# Mutating a minibinder against a bacterial hemerythrin domain-containing protein

The binder covered a surface formed by two mostly helical stretches of its target, a bacterial hemerythrin domain-containing protein. Methionines and other nonpolar residues lay there among polar and positively charged ones, facing the strands and loops of the 91-residue minibinder.

Target sequence: MLISDFLKDQHGHCDRLFAAAEQAVERGDWTQARQSSDAFIRDTLHHFQIEEEALFPALEQAMGHSQGPTQVMRMEHSDMRQLIEDLQQAIQQQDRNAFAGHCDTLMIMLQQHNAKEEQILYLMADRMLDDQAEQLIQQFSQQPSQDGTAA

Starting binder sequence: SLSDYIENAAVYAYQEGDDVVISVLFKTKKGNIFYVILRYNLKDPTTADVKSYNVDRDEDPKIEIFPLKGGADDAINVLKKAIKKFIEEND

The predicted pose of the binder on its target:
Amino acid sequence: MLISDFLKDQHGHCDRLFAAAEQAVERGDWTQARQSSDAFIRDTLHHFQIEEEALFPALEQAMGHSQGPTQVMRMEHSDMRQLIEDLQQAIQQQDRNAFAGHCDTLMIMLQQHNAKEEQILYLMADRMLDDQAEQLIQQFSQQPSQDGTAA
Amino acid sequence: SLSDYIENAAVYAYQEGDDVVISVLFKTKKGNIFYVILRYNLKDPTTADVKSYNVDRDEDPKIEIFPLKGGADDAINVLKKAIKKFIEEND
Repeated sequence: MLISDFLKDQHGHCDRLFAAAEQAVERGDWTQARQSSDAFIRDTLHHFQIEEEALFPALEQAMGHSQGPTQVMRMEHSDMRQLIEDLQQAIQQQDRNAFAGHCDTLMIMLQQHNAKEEQILYLMADRMLDDQAEQLIQQFSQQPSQDGTAA
Repeated sequence: SLSDYIENAAVYAYQEGDDVVISVLFKTKKGNIFYVILRYNLKDPTTADVKSYNVDRDEDPKIEIFPLKGGADDAINVLKKAIKKFIEEND
């Protein structure tokens, strides 16, 4: 399994959860909206953590510096974490207008962010980190919290 | 134009202190992945440092210094020139 395949699958998973949350809010189903957004937030933040703690350090070591694509991706993660906090607040308050505004911004940022990763950054990872691919994917699959299932 | 040689690209830009860093990670139509990083100082934008990597080869980066004859406004044109030169020499 390629690093790119694993991480792209996580993007697709998170995208489906985001769409489910949007659809639930649109129809006024705040129970489902809360469940879908909680899952989206959990899995997206976990995905960011995997990249920041495992993928990006491995790339930075292979490149011999941290002043390239990974620096920009870290900055975009920081911006999106703030929007995710705002999204959480909107769901908790059942504030449809706030949710819609934060979703519009987050969707654009996430789509552009994920495209930069999928189109080229993950391809670079597949080539530079080929020797480490199985170890990294195993590390990505490890759960530090509630679900200790290993692949 | 560069689009004649490049299949996919991503541009990354940020500021680190007084330095502006602009980089392009790209795949050529021949299948090579290259990484070109341009850096200049906002307070003294008279030259740009460019590092260029072939991701598919375990080689030290190519390091060049380019004049910024138009100051900071010249940075994108210098980056395009450096990318084209690197493709011509390494692709």

All structures and binding outcomes described here were computed rather than measured. Each variant was made from the best design so far and compared with it.

## Tyr12 to Phe

Here Tyr12 to Phe raised predicted binding greatly. On the binder's first strand, either ring rested against target Pro69, Val72, Met73 and Lys116. The unchanged partners did not explain the gain, though shedding a hydroxyl plausibly made the ring easier to bury in this largely nonpolar patch. Phe12 was carried forward.

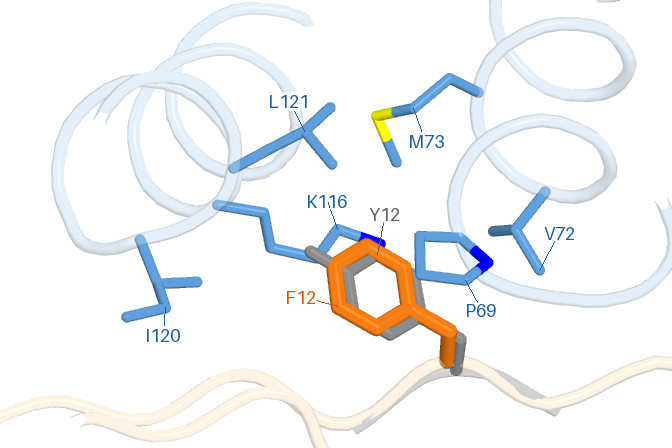
Tyr12 to Phe, with the old side chain gray, the new one orange and target residues, including Pro69, Val72, Met73 and Lys116, blue. Each close-up shows one of several predicted models, with close polar atoms joined by dashes; the text counts only contacts that most of the models share.

## Asn32 to Tyr

The Asn32 to Tyr variant, modelled with the target, seemed no different as a binder. Both side chains on the third strand only grazed target Arg127, so the larger ring apparently found nothing more to hold. Asn32 stayed.

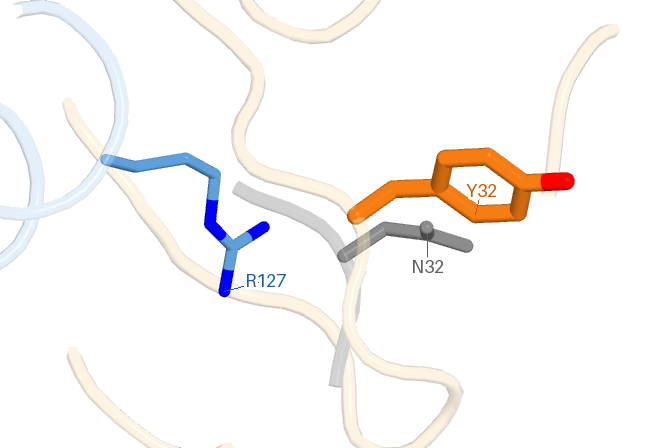
Asn32 to Tyr beside target Arg127.

## Ala9 to Lys

The binder bearing Ala9 to Lys was predicted to engage the target about as tightly as the best design so far. This first-strand position remained at the fringe of target Gln119 and Ile120. Binder Asn8 gained a hydrogen bond to the target's Gln119 backbone without evident benefit, and Ala9 was kept.

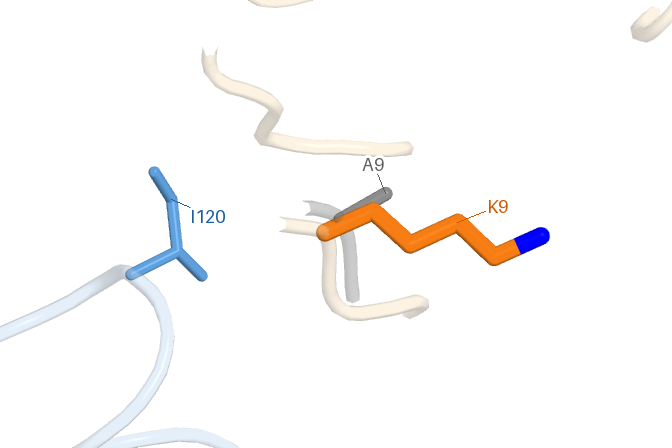
Ala9 to Lys beside target Ile120.

## Phe12 to Ile and Tyr35 to Ala

Computed binding strength with Phe12 to Ile and Tyr35 to Ala was far lower. The pair removed two rings: Phe12 from its nonpolar patch, and third-strand Tyr35 from against target Met63, His65 and Pro69. No reliable complex emerged, so the loss could not be divided between the mutations. Neither was kept.

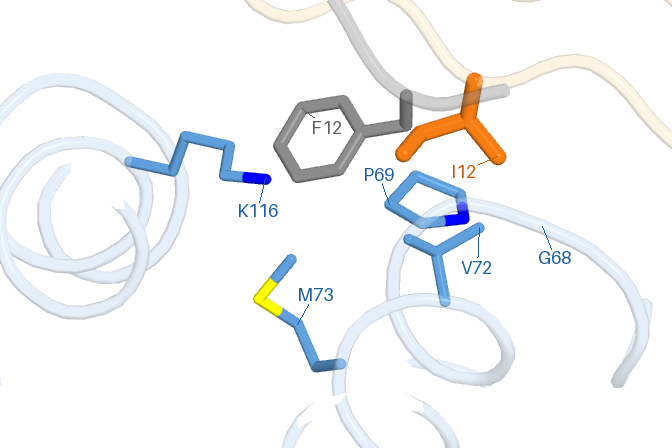
Phe12 to Ile with target Gly68, Pro69, Val72, Met73 and Lys116.

## Asp58 to Pro

The binder with Asp58 to Pro was predicted to outbind the best design so far. The loop aspartate had made no consistent contact, whereas proline settled against target Met63 and Met128. Its nonpolar ring probably suited the methionines better than a carboxylate, and may have stiffened the loop. Elsewhere, binder Lys27 no longer sat close to the like charge of target Arg127, and binder Asn8 gained its hydrogen bond. Pro58 was carried forward with Phe12.

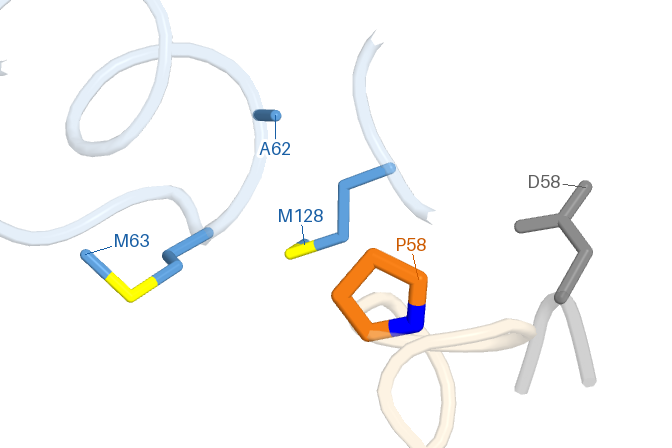
Asp58 to Pro near target Ala62, Met63 and Met128, with the old binder laid onto the new pose.

## Leu25 to Phe

Leu25 to Phe lowered predicted binding. From the second strand, leucine had nestled against target Ile120, Leu121 and Met124. Phenylalanine traded Leu121 for target Pro69, while binder Tyr35 lost Pro69 and binder Tyr53 lost its hydrogen bond to target His65. The bulkier ring may have disturbed the surrounding fit. Leu25 stayed.

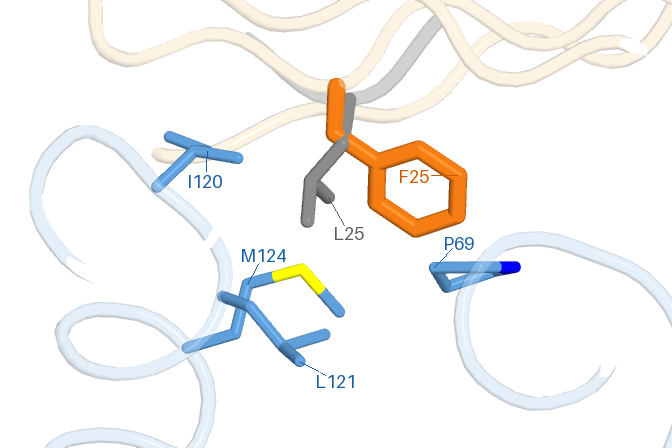
Leu25 to Phe with target Pro69, Ile120, Leu121 and Met124.

## Phe12 to Ile

Modelled in complex, the Phe12 to Ile variant appeared a much weaker binder. Isoleucine kept target Pro69 and Val72 but lost Met73 and Lys116, and binder Tyr14 parted from target Met75. Being nonpolar was apparently not enough without the ring's reach and flat face. Phe12 was retained.

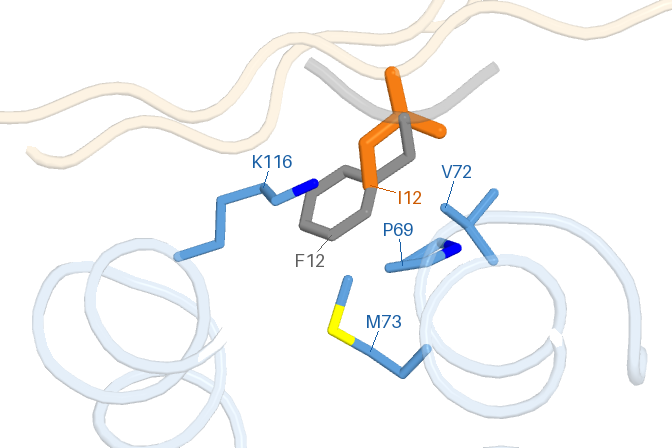
Phe12 to Ile with target Pro69, Val72, Met73 and Lys116.

## Ala10 to Leu

The binder bearing Ala10 to Leu was expected to hold the target less tightly. This first-strand alanine had touched target Lys116, and leucine reached Ile120 too. However, binder Phe12 lost target Met73 and binder Tyr14 lost target Gln71, suggesting that the added bulk displaced its neighbours. Ala10 stayed.

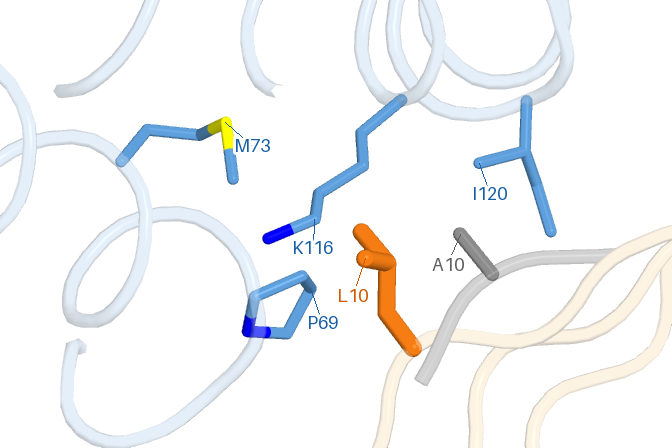
Ala10 to Leu with target Pro69, Met73, Lys116 and Ile120.

## Ala10 to Leu and Phe26 to Arg

Predicted binding strength with Ala10 to Leu and Phe26 to Arg fell far below that of the best design so far. Leu10 still met target Lys116, but binder Tyr14 lost target Gln71 and Val72. On the second strand, Phe26 had only brushed target Ile120, and arginine made no lasting contact. The drop exceeded that for Leu10 alone, perhaps because Phe26 supported the binder's own fold. Both mutations were discarded.

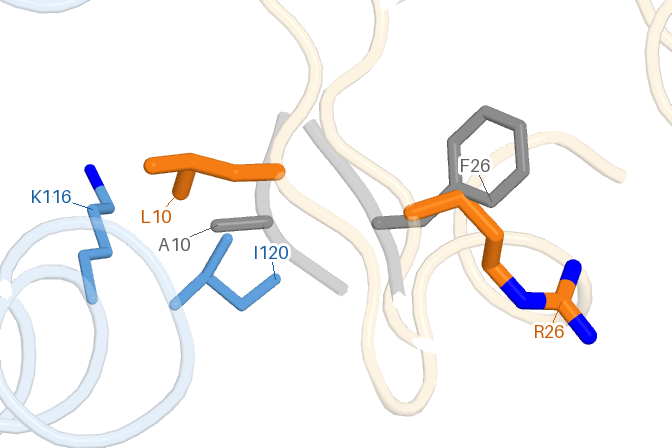
Ala10 to Leu and Phe26 to Arg with target Lys116 and Ile120.

## Lys27 to Thr

The binder with Lys27 to Thr underperformed the best design so far in the prediction. The second-strand lysine had skimmed target Ile120 and Leu123. Threonine made fuller contact with Ile120, while binder Asn8 lost its hydrogen bond. These small shifts did not clearly explain the decline. Lys27 stayed.

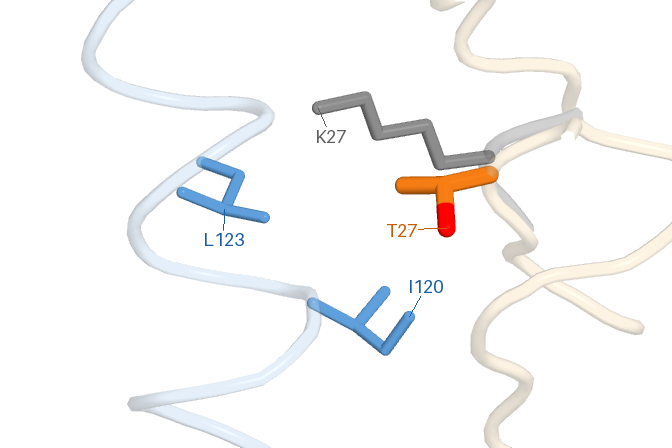
Lys27 to Thr beside target Ile120 and Leu123.

## Ala9 to Met

Here Ala9 to Met kept predicted binding about steady. Like alanine and lysine, methionine scarcely reached target Gln119 and Ile120, and it was not adopted. Binder Asn8 lost its hydrogen bond at no apparent cost, a reason not to blame that bond for other declines.

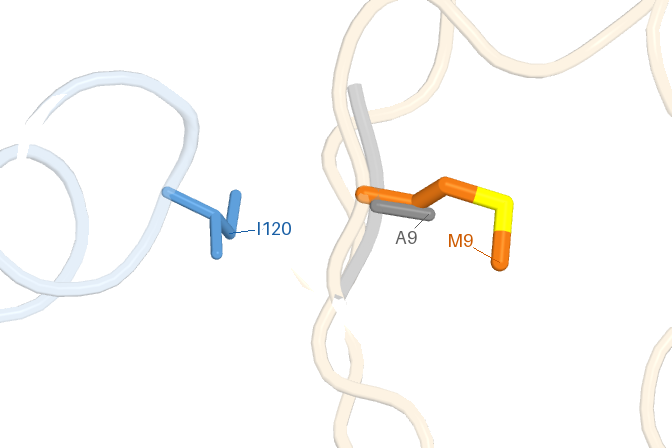
Ala9 to Met beside target Ile120.

## Tyr35 to Trp

The Tyr35 to Trp variant seemed a weaker binder when modelled. Tryptophan kept tyrosine's contacts with target His65 and Pro69 and added Met63, so the contacts offered little explanation. The larger ring may have fitted awkwardly against the target's loop. Tyr35 stayed.

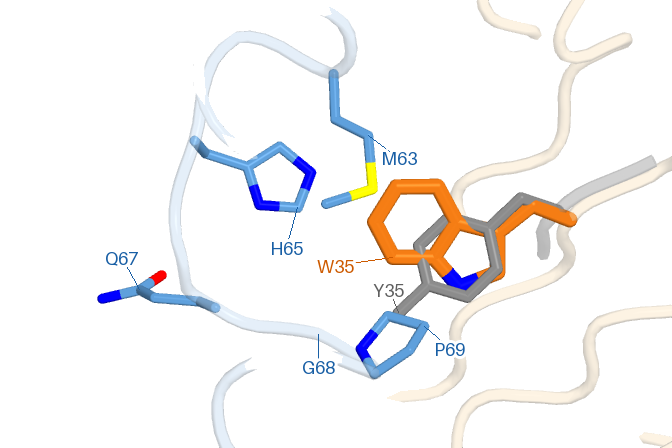
Tyr35 to Trp with target Met63, His65, Gln67, Gly68 and Pro69.

## Leu25 to Arg

The binder bearing Leu25 to Arg was predicted to engage the target far less tightly, and could not be placed on it with confidence. In the earlier arrangement, arginine would have brought a charge against target Ile120, Leu121 and Met124, probably giving up water without finding a polar partner. Leu25 was retained.

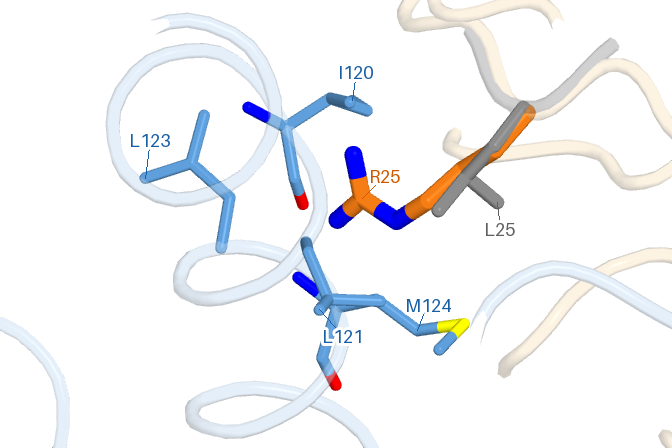
The Leu25 to Arg variant laid onto the earlier design's pose, with target Ile120, Leu121, Leu123 and Met124.

## Tyr35 to Arg

Computed binding strength for Tyr35 to Arg was much lower. Arginine formed a hydrogen bond to target His65 but gave up tyrosine's packing against that residue and Pro69. Binder Tyr14 also lost target Met75, and binder Leu25 lost target Leu121. The polar bond apparently could not replace nonpolar contact, and the mutation was dropped.

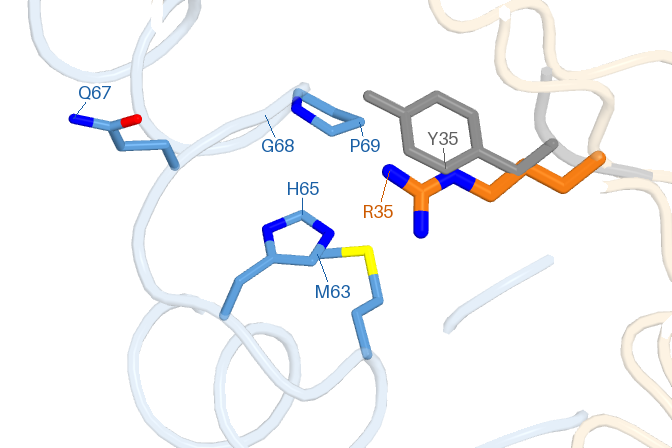
Tyr35 to Arg with target Met63, His65, Gln67, Gly68 and Pro69.

## Asn8 to Gln

The binder with Asn8 to Gln roughly matched the best design so far in predicted binding. On the first strand, asparagine had bonded to the backbone of target Gln119 and touched Leu123, whereas glutamine simply leaned on Gln119. The hydrogen bond again looked dispensable. Asn8 stayed.

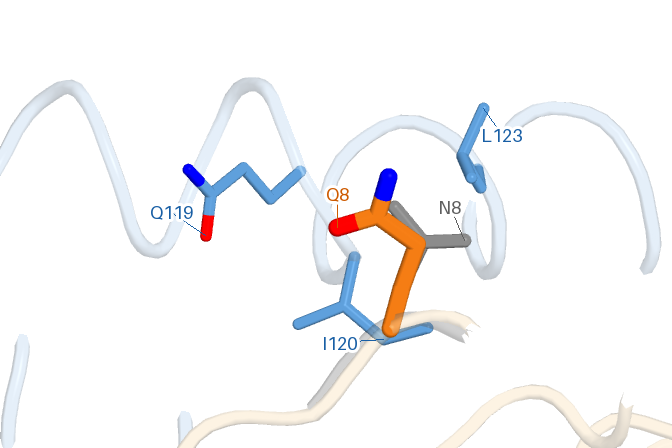
Asn8 to Gln with target Gln119, Ile120 and Leu123.

## Tyr35 to Leu and Arg39 to Lys

Together, Tyr35 to Leu and Arg39 to Lys raised predicted binding greatly. Leucine kept target Pro69 but released His65. Further along the third strand, lysine only grazed target Gln67, to which arginine had hydrogen-bonded. Binder Tyr53 gained contact with target Met63. The smaller side chains may have let the surfaces settle together, but neither was tried alone, so the credit belonged to the pair. Both were carried forward.

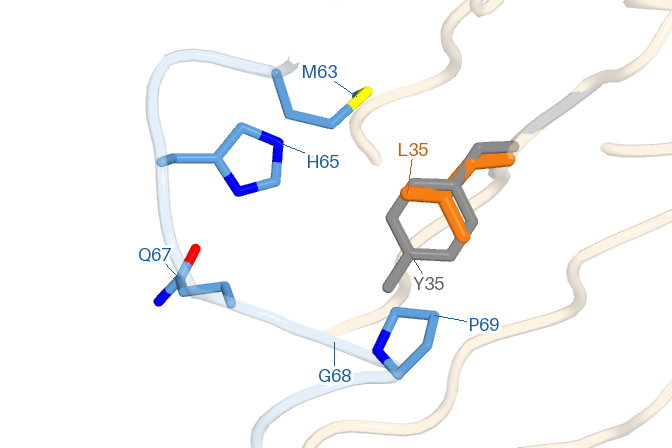
Tyr35 to Leu with target Met63, His65, Gln67, Gly68 and Pro69.

## Leu25 to Trp and Pro58 to Tyr

The variant with Leu25 to Trp and Pro58 to Tyr was modelled as a far weaker binder, with no trustworthy placement on the target. Large rings replaced the leucine against target Ile120, Leu121 and Met124 and the proline against target Met63 and Met128. Crowding at binder position 25 would fit the phenylalanine result, but either mutation could have contributed. Neither was kept.

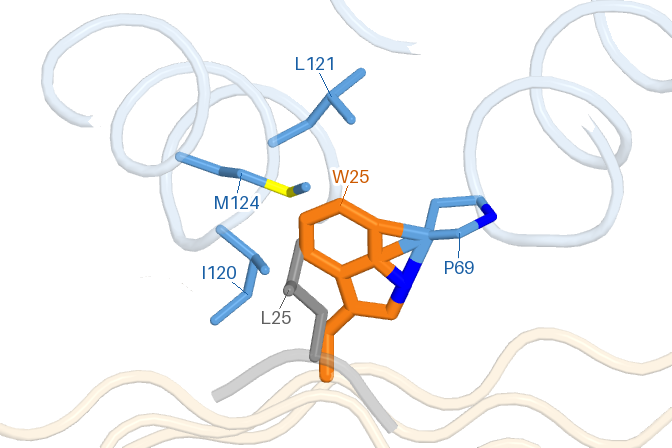
Leu25 to Trp with target Pro69, Ile120, Leu121 and Met124.

## What this target wants from a binder

The best design overall combined Tyr12 to Phe, Tyr35 to Leu, Arg39 to Lys and Asp58 to Pro. It ranked far above the start, with a confidently predicted interface.

Final binder sequence: SLSDYIENAAVFAYQEGDDVVISVLFKTKKGNIFLVILKYNLKDPTTADVKSYNVDRPEDPKIEIFPLKGGADDAINVLKKAIKKFIEEND

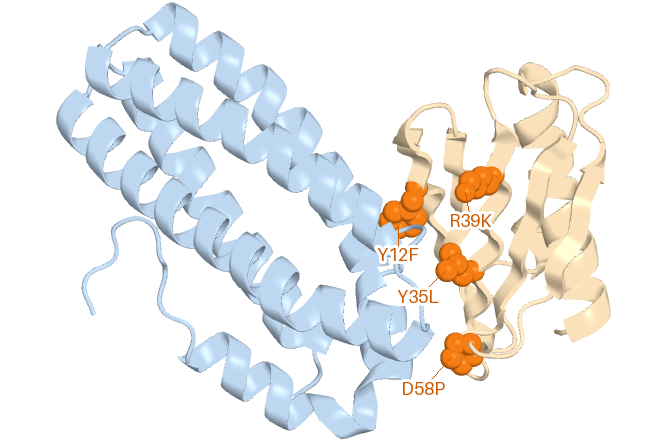
The final complex, with the target pale blue, the binder pale orange and side chains that differ from the start as orange spheres.

The predictions favored nonpolar side chains of well-matched size: binder Phe12 against target Pro69, Val72 and Met73, binder Leu25 against target Ile120, Leu121 and Met124, and binder Pro58 against target Met63 and Met128. They also favored a small alanine at binder position 10, and Leu35 over target Pro69 when paired with binder Lys39. Polar links remained from binder Asp56 and the Gly31 backbone to target Arg127, and from binder Tyr53 to target His65, though no variant tested them directly.

On the binder, the predictions disfavored tyrosine or isoleucine at position 12, extra bulk at 10 or 25, tryptophan at 35, threonine at 27 and, strongly, arginine at 25 or 35. The mutations tried at the peripheral positions 8, 9 and 32 made little predicted difference.